Designing a minibinder for the BclA C-terminal domain

A tyrosine, flanked by isoleucines on neighbouring strands, marks the binding site on the target, a BclA C-terminal domain-containing protein from Bacillus.

Target sequence: MSVLLGGTNVPLPNNQNIGPGMTVSGGNTVFTAANAGNYYISYTINITAALLVSSRITINGAPLAGTINAPALATTSFSATIITTLAAGSAISLQLFGLLAVATLSTTTPGAVLTIIRLS

Starting binder, 72 residues: GPDFYFLFAVAGLPDGDSPEGKKRAREALEQERARVKKFAARMRADPKQAKMADEMEKVFDEAYDDMMKQLQ

Structure prediction before any mutation:
């Protein structure tokens, strides 16, 4: 996939388990939480070619602090885990960003996984 | 509770319902289980977060059991 200067949202189309409090848009790239609350958000992304690409979670298009992974040379796996408070209607995406580059997700391991748990 | 959202993206496989797709989804779910347990253990170091950690694990464990049945 091509990584644009403003970032590129990662499609998450496979084996979705999405409850009634979340909707999907943007070609499986945007996951919108209906309810306000505290959310556990975790991601892992595995890239077969390291091209100076960073990863993050965005909330309504803005980087979520504590989820940003900057590249180290030859780094091919990124992950982050956080609990954060979200307003109702918050749009959550996993995003690759950095310089203009091509990133390829792994085909021999899960390429990307995103887990979101709403805590009361 | 019902507020669990587990989102797989297994890029490179066109059919997530295939035996290979299900195997990768089970592997991803096991990795997430370990991550949730590790995070919950870290939360319990603060007594004010222990109840939230218990709720997180309860919600995850219920969803994990249901999803693993679906991925057989």
């Amino acid at each position: 996939m091509s990584v644009l200067l403003g970032g590129t949202n990662v499609p998450l189309p496979n084996n979705q388990n999405i409850g009634p409090g979340m909707t999907v848009s943007g070609g499986n790239t945007v996951f919108t939480a209906a309810n306000a609350g505290n959310y556990y958000i975790s991601y892992t992304i595995n890239i077969t070619a390291a091209l100076l690409v960073s990863s993050r979670i965005t909330i309504n298009g803005a980087p979520l602090a504590g989820t940003i992974n900057a590249p180290a040379l030859a780094t091919t796996s990124f992950s982050a885990t956080i609990i954060t408070t979200l307003a109702a209607g918050s749009a959550i995406s996993l995003q690759l960003f950095g310089l203009l580059a091509v990133a390829t997700l792994s085909t021999t391991t899960p390429g990307a996984v995103l887990t979101i748990i709403r805590l009361s | 509770g019902p507020d669990f959202y587990f989102l797989f993206a297994v890029a490179g496989l066109p059919d997530g319902d295939s035996p290979e797709g299900k195997k990768r989804a089970r592997e991803a779910l096991e990795q997430e289980r370990a991550r949730v347990k590790k995070f919950a253990a870290r939360m319990r170091a603060d007594p004010k977060q222990a109840k939230m950690a218990d709720e997180m694990e309860k919600v995850f464990d219920e969803a994990y059991d249901d999803m693993m049945k679906q991925l057989q």

That tyrosine, the target's Tyr40, meets both binder helices, while the binder's strand lies against target residues including Ile18 and Ile116. All structures and outcomes here are computed predictions, untested by experiment. Each variant edits the working design, meaning the best binder so far, and is compared with it.

1. Problem: Does the F39H/V59Y variant represent an improvement in predicted binding? Solution: No, a regression. The binder's His39 keeps the target's Tyr40 and Thr81 but loses Ile83, and its Tyr59 leaves the target's Ile117. Poorer cover for these hydrophobic isoleucines may be the cost. The starting binder remains the working design.

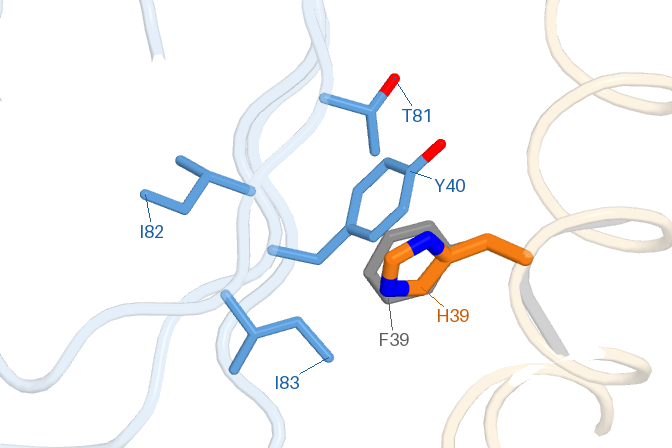
F39H beside target Tyr40, Thr81 and Ile83, with the old side chain gray, the new one orange and target residues blue. Throughout, dashed lines are the polar contacts of just the one model drawn; some don't hold up in repeat predictions, and the text doesn't count them.

2. Problem: Does P14G/M56L compromise modelled recognition of the target? Solution: No, it improves. In the binder's loop, Gly14 brushes target Asn14, where proline had no lasting contact. On the second helix, Leu56 keeps methionine's partners, target Tyr40 and Leu119, and binder Met52 gains target Ile83. A freer loop or leucine's more compact shape could be responsible. Both edits are carried forward.

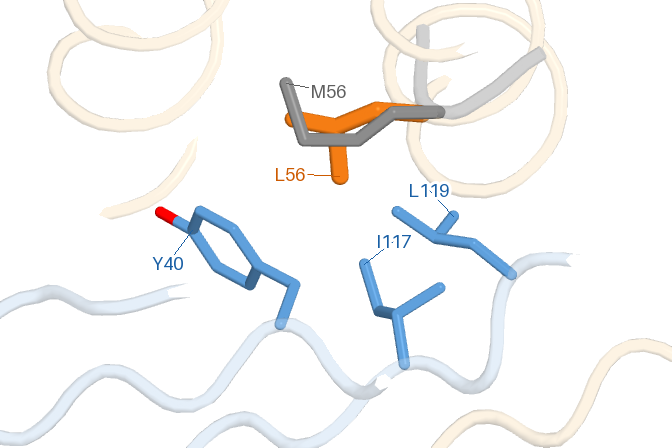
M56L with target Tyr40, Ile117 and Leu119.

3. Problem: Does the A11Q/L56I variant gain or lose predicted affinity? Solution: It loses affinity. On the binder's strand, Gln11 keeps alanine's contacts and adds target Pro11 and Pro13, while binder Ile56 keeps leucine's partners. The contacts do not explain the loss, and neither edit is kept.

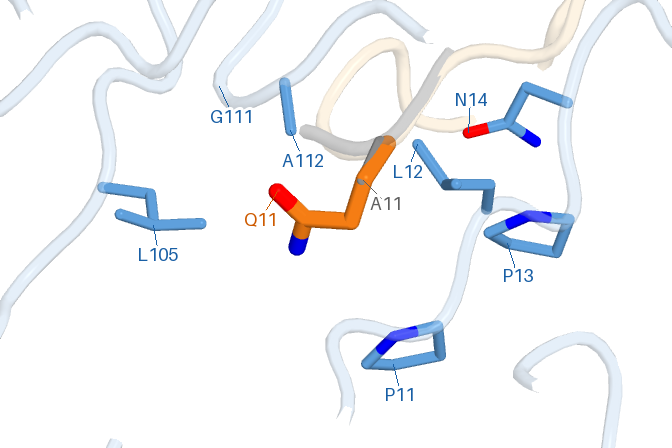
A11Q with target Pro11, Leu12 and Pro13.

4. Problem: Does F4L/A28E improve computed binding? Solution: No, it is a large regression. Binder loop residue 4 moves from target Leu119 to Ile18 and Met22. On the first helix, Glu28 reaches target Val113 as binder Glu32 loses it, and binder Arg35 loses its hydrogen bond to target Thr44. Two negative charges a turn apart may disturb this face, though the shifted loop could also matter.

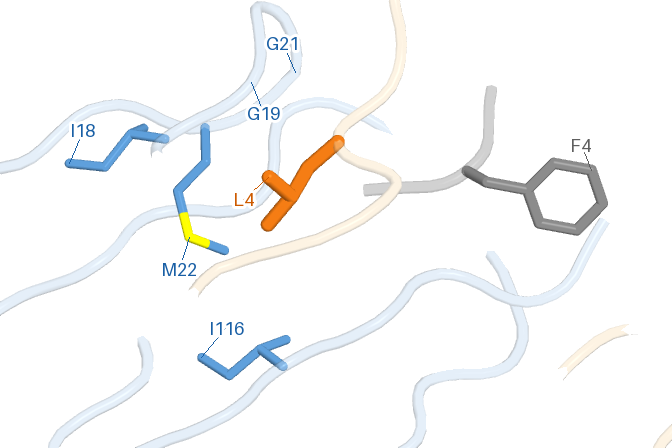
F4L near target Ile18 and Met22, with the old binder laid onto the new pose.

5. Problem: Is D3P/F8I expected to compromise recognition? Solution: Yes, it is. Binder Pro3 loses the backbone hydrogen bond to target Arg118. Binder Ile8 only grazes target Val113 and loses the backbone bond to Asn17, which binder Leu7 picks up. The strand may be seated less securely.

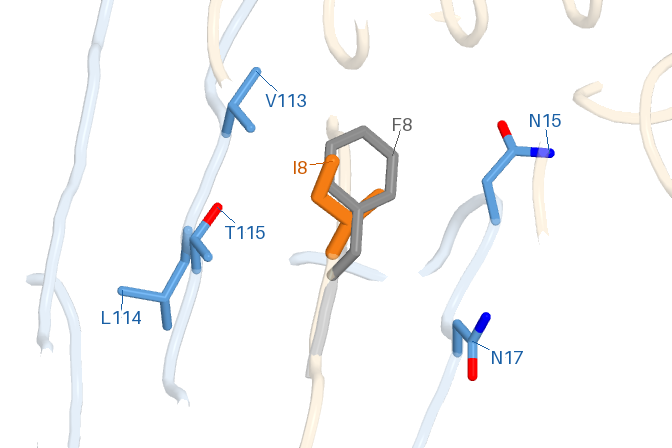
F8I with target Asn17, Val113 and Thr115.

6. Problem: Does A9N/E32Q gain or lose modelled affinity? Solution: It loses a great deal. Binder Asn9 presses against target Leu12, Pro13 and Gln16 but gives up alanine's backbone bond to Leu114. Binder Gln32 preserves glutamate's contacts, although nearby Arg35 loses target Thr44. Disrupted strand pairing is a plausible cause.

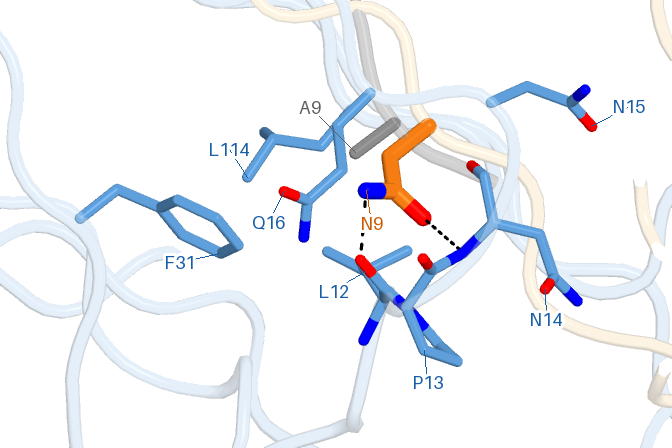
A9N with target Leu12, Gln16 and Leu114.

7. Problem: Does F6H/M67L represent an improvement in predicted binding? Solution: No, a regression. Binder Phe6 rests on target Asn17, Thr115 and Ile117 and pairs its backbone with Gly19. The smaller, more polar histidine merely skims the first two. Binder Leu67 still meets target Asn17, so suspicion falls on the strand edit.

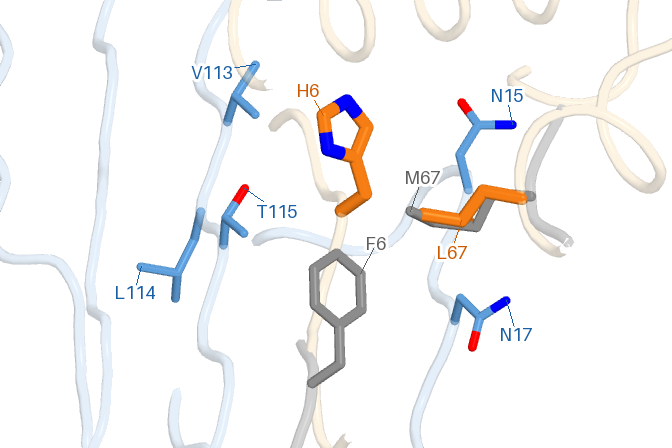
F6H/M67L near target Asn17 and Thr115, with the old binder laid onto the new pose.

8. Problem: Does V10S/V59L compromise computed recognition? Solution: No, it is essentially unaffected. Binder Ser10 retains the backbone pairing with target Asn14 and adds hydrogen bonds to Asn14 and Asn15. Binder Leu59 stays on target Ile117 and reaches Leu119. Both seem to suit their surroundings, but without a clear gain neither is adopted.

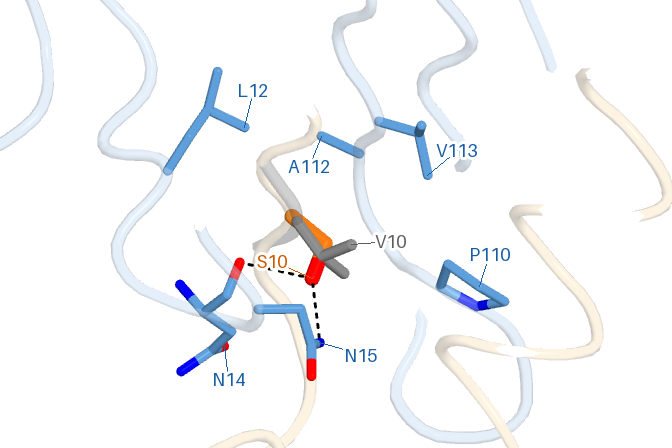
V10S with target Asn14, Asn15 and Val113.

9. Problem: Does E32I/L56F gain or lose predicted affinity? Solution: It loses heavily. The variant cannot be placed reliably on the target, so its contacts are unknown. Isoleucine cannot make binder Glu32's hydrogen bond to target Thr115, and phenylalanine might crowd target Tyr40 and Leu119, but either explanation is conjecture.

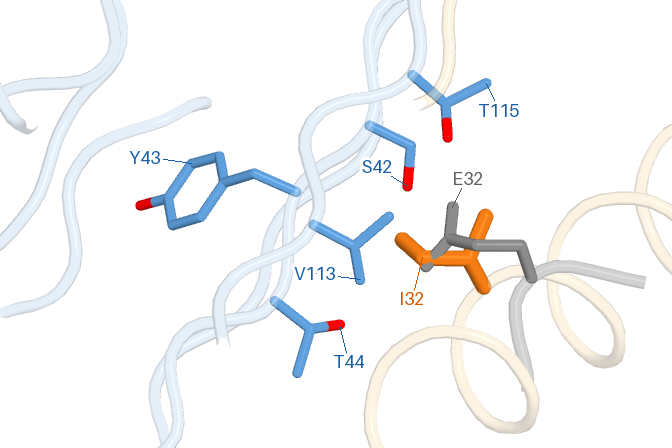
E32I with target Ser42, Val113 and Thr115.

10. Problem: Does P2E/A11W improve modelled binding? Solution: No, it regresses. Binder Glu2 loses proline's faint touch on target Arg118. Binder Trp11 keeps the backbone bonds to target Gly111 and Ala112 but trades Leu12 for Pro11 and Leu105. The ring may be too large to sit where alanine does.

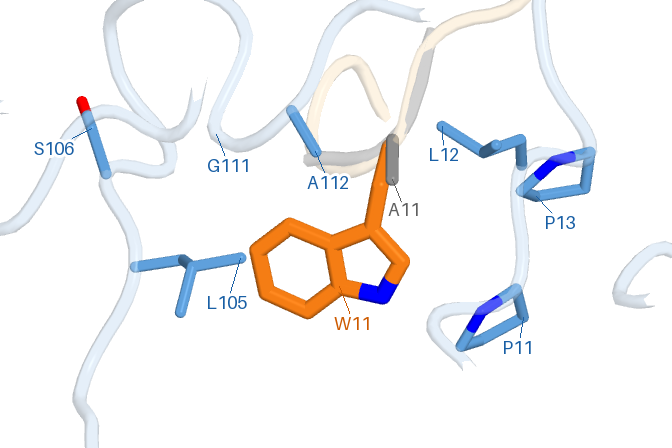
A11W with target Pro11, Leu12 and Leu105.

11. Problem: Is G12L/G14Y predicted to compromise recognition? Solution: Yes, severely. Binder Leu12, like the glycine it replaces, hardly reaches the target, while Tyr14 bonds to the backbone of target Thr107 and leans on Thr109. However, binder Met52 and Phe60 lose target Ile83 and Ile117, respectively. Removing two flexible loop glycines may shift the distant helix.

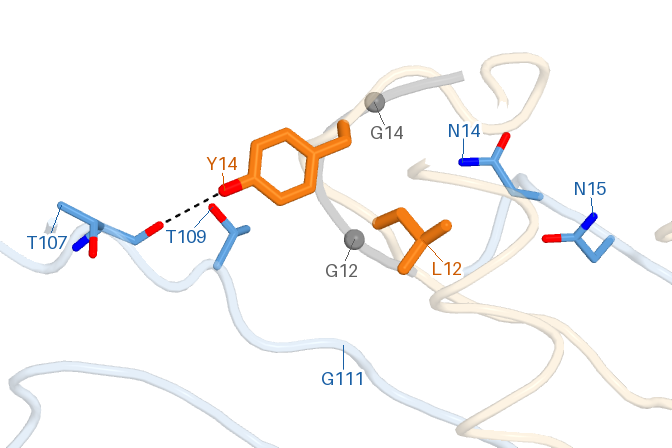
G12L/G14Y with target Asn14, Thr107 and Thr109.

12. Problem: Does A11Y/M43V gain or lose computed affinity? Solution: It loses affinity. Binder Tyr11 meets target Met1, Leu105 and Thr107, abandoning Leu12 and the backbone bonds to Gly111 and Ala112. On the first helix, the shorter Val43 no longer reaches target Ile83. Either loss could account for the result.

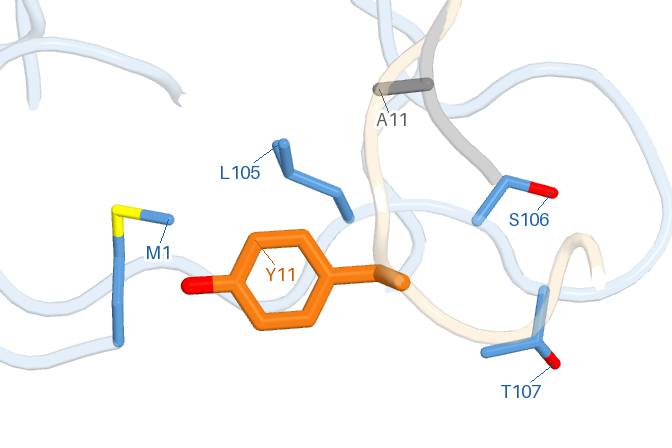
A11Y near target Met1, Leu105 and Thr107, with the old binder laid onto the new pose.

13. Problem: Does F8Q/M43Y represent an improvement in expected binding? Solution: No, a regression. Binder Gln8 gains a hydrogen bond to target Thr115 but loses the backbone pairing with Asn17, while binder Tyr43 stays on target Ile83. A side-chain bond may be a poor substitute for that pairing.

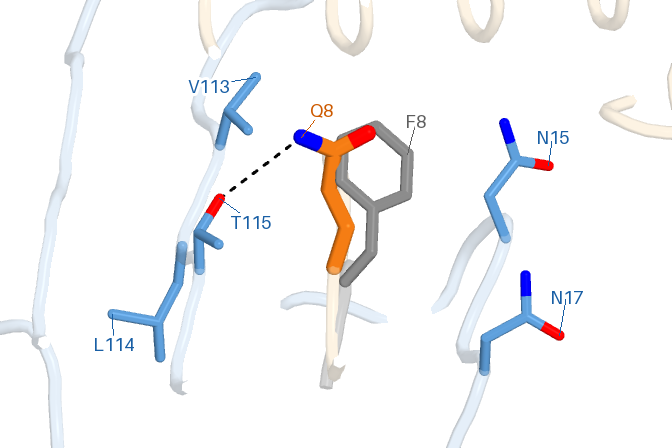
F8Q with target Asn17, Val113 and Thr115.

14. Problem: Does L7F/L56M compromise modelled recognition? Solution: Yes, it does. Binder Leu7 nestles among target Ile18, Phe31, Leu114 and Ile116. Phenylalanine, perhaps too bulky, loses this packing and the backbone bond to Ile116. Restoring binder Met56 leaves that position's partners unchanged but may contribute too.

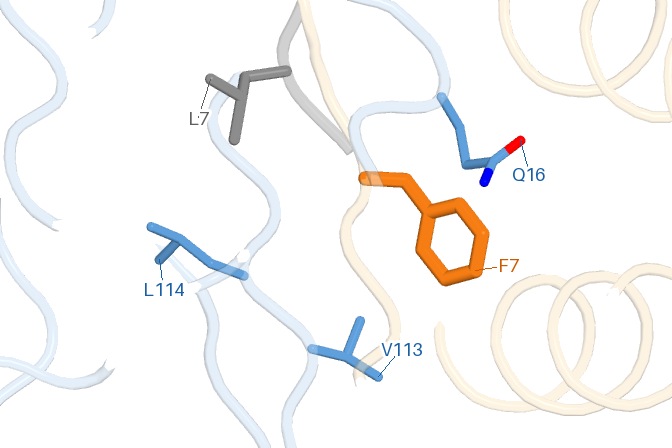
L7F near target Gln16, Val113 and Leu114, with the old binder laid onto the new pose.

15. Problem: Does L13T/E55K gain or lose predicted affinity? Solution: It gains affinity. Binder Leu13 only brushes target Thr107, whereas Thr13 forms a hydrogen bond to target Asn14, suggesting that a small polar residue suits this loop. Binder residue 55 still just grazes target Leu119, though its charge reversal could play a part. Both edits join the working design.

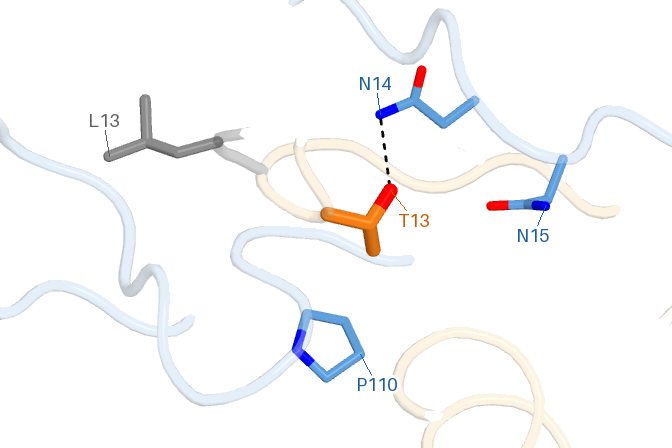
L13T near target Asn14 and Asn15, with the old binder laid onto the new pose.

16. Problem: Does G1N/Y5F improve computed binding? Solution: No, it is about the same. Binder residue 1 has no stable contact either way. Lacking a hydroxyl, binder Phe5 loses the hydrogen bond to target Asn35, and the backbone bond to Arg118 goes too. Its ring keeps target Gly21 and Met22 and finds Tyr39, which may compensate. Neither edit is kept.

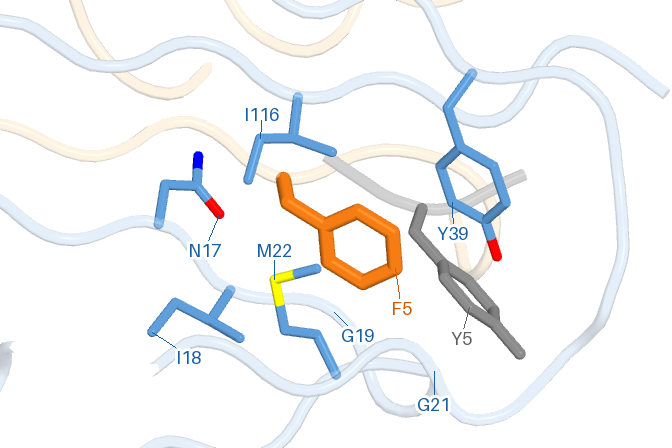
Y5F near target Gly21, Met22 and Tyr39, with the old binder laid onto the new pose.

17. Problem: Does L7Q/F39V compromise predicted recognition? Solution: No, it is roughly unchanged. Binder Gln7 loses target Phe31 and Leu114 but keeps Ile18, Met22 and the backbone bond to Ile116, perhaps because it is slender and flexible. Binder Val39 retains only target Tyr40. The contacts do not explain why shedding this packing costs so little. The working design stands.

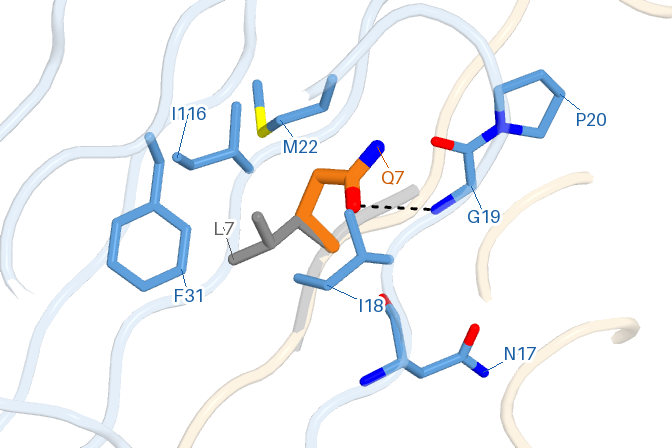
L7Q with target Ile18, Met22, Phe31 and Ile116.

The best design carries L13T/P14G/E55K/M56L and is predicted to bind far better than the start, with a confidently modelled interface.

Final sequence: GPDFYFLFAVAGTGDGDSPEGKKRAREALEQERARVKKFAARMRADPKQAKMADKLEKVFDEAYDDMMKQLQ

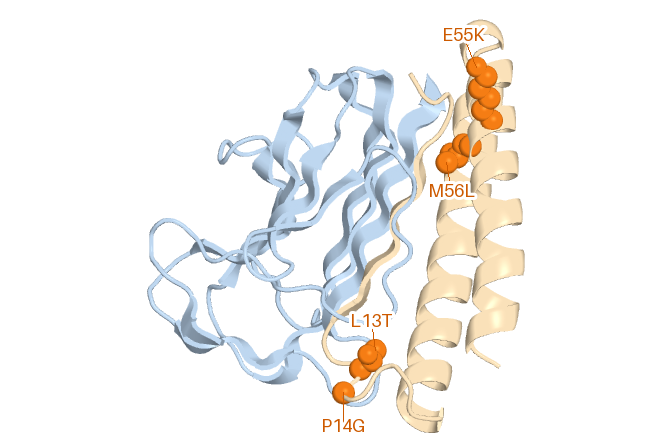
The final complex, with the target pale blue, the binder pale orange and the side chains of L13T/P14G/E55K/M56L as orange spheres.

What does this target want? Because the edits come in pairs, single-position preferences are inferences. The predictions favor a binder strand, residues 5 to 11, whose backbone pairs with target Asn14, Asn17 and Gly19 on one side and the stretch from Gly111 to Arg118 on the other. In that strand they favor an aromatic ring at 5, phenylalanine at 6 and 8, leucine or glutamine at 7, valine or serine at 10, and alanine at 9 and 11. The following loop does best with glycines at 12 and 14 around a small hydrogen-bonding residue at 13.

On the helices, the predictions favor polar Glu32 and Arg35 facing target Ser42, Thr44 and Thr115. Hydrophobic binder residues at 36, 39, 43, 52, 56, 59 and 60 cover target Tyr40, Ile83, Ile117 and Leu119, with leucine preferred at 56. The predictions argue against enlarging the strand's alanines or the loop's glycines, placing a ring at 7, 56 or 59, or making 28 acidic or 32 hydrophobic.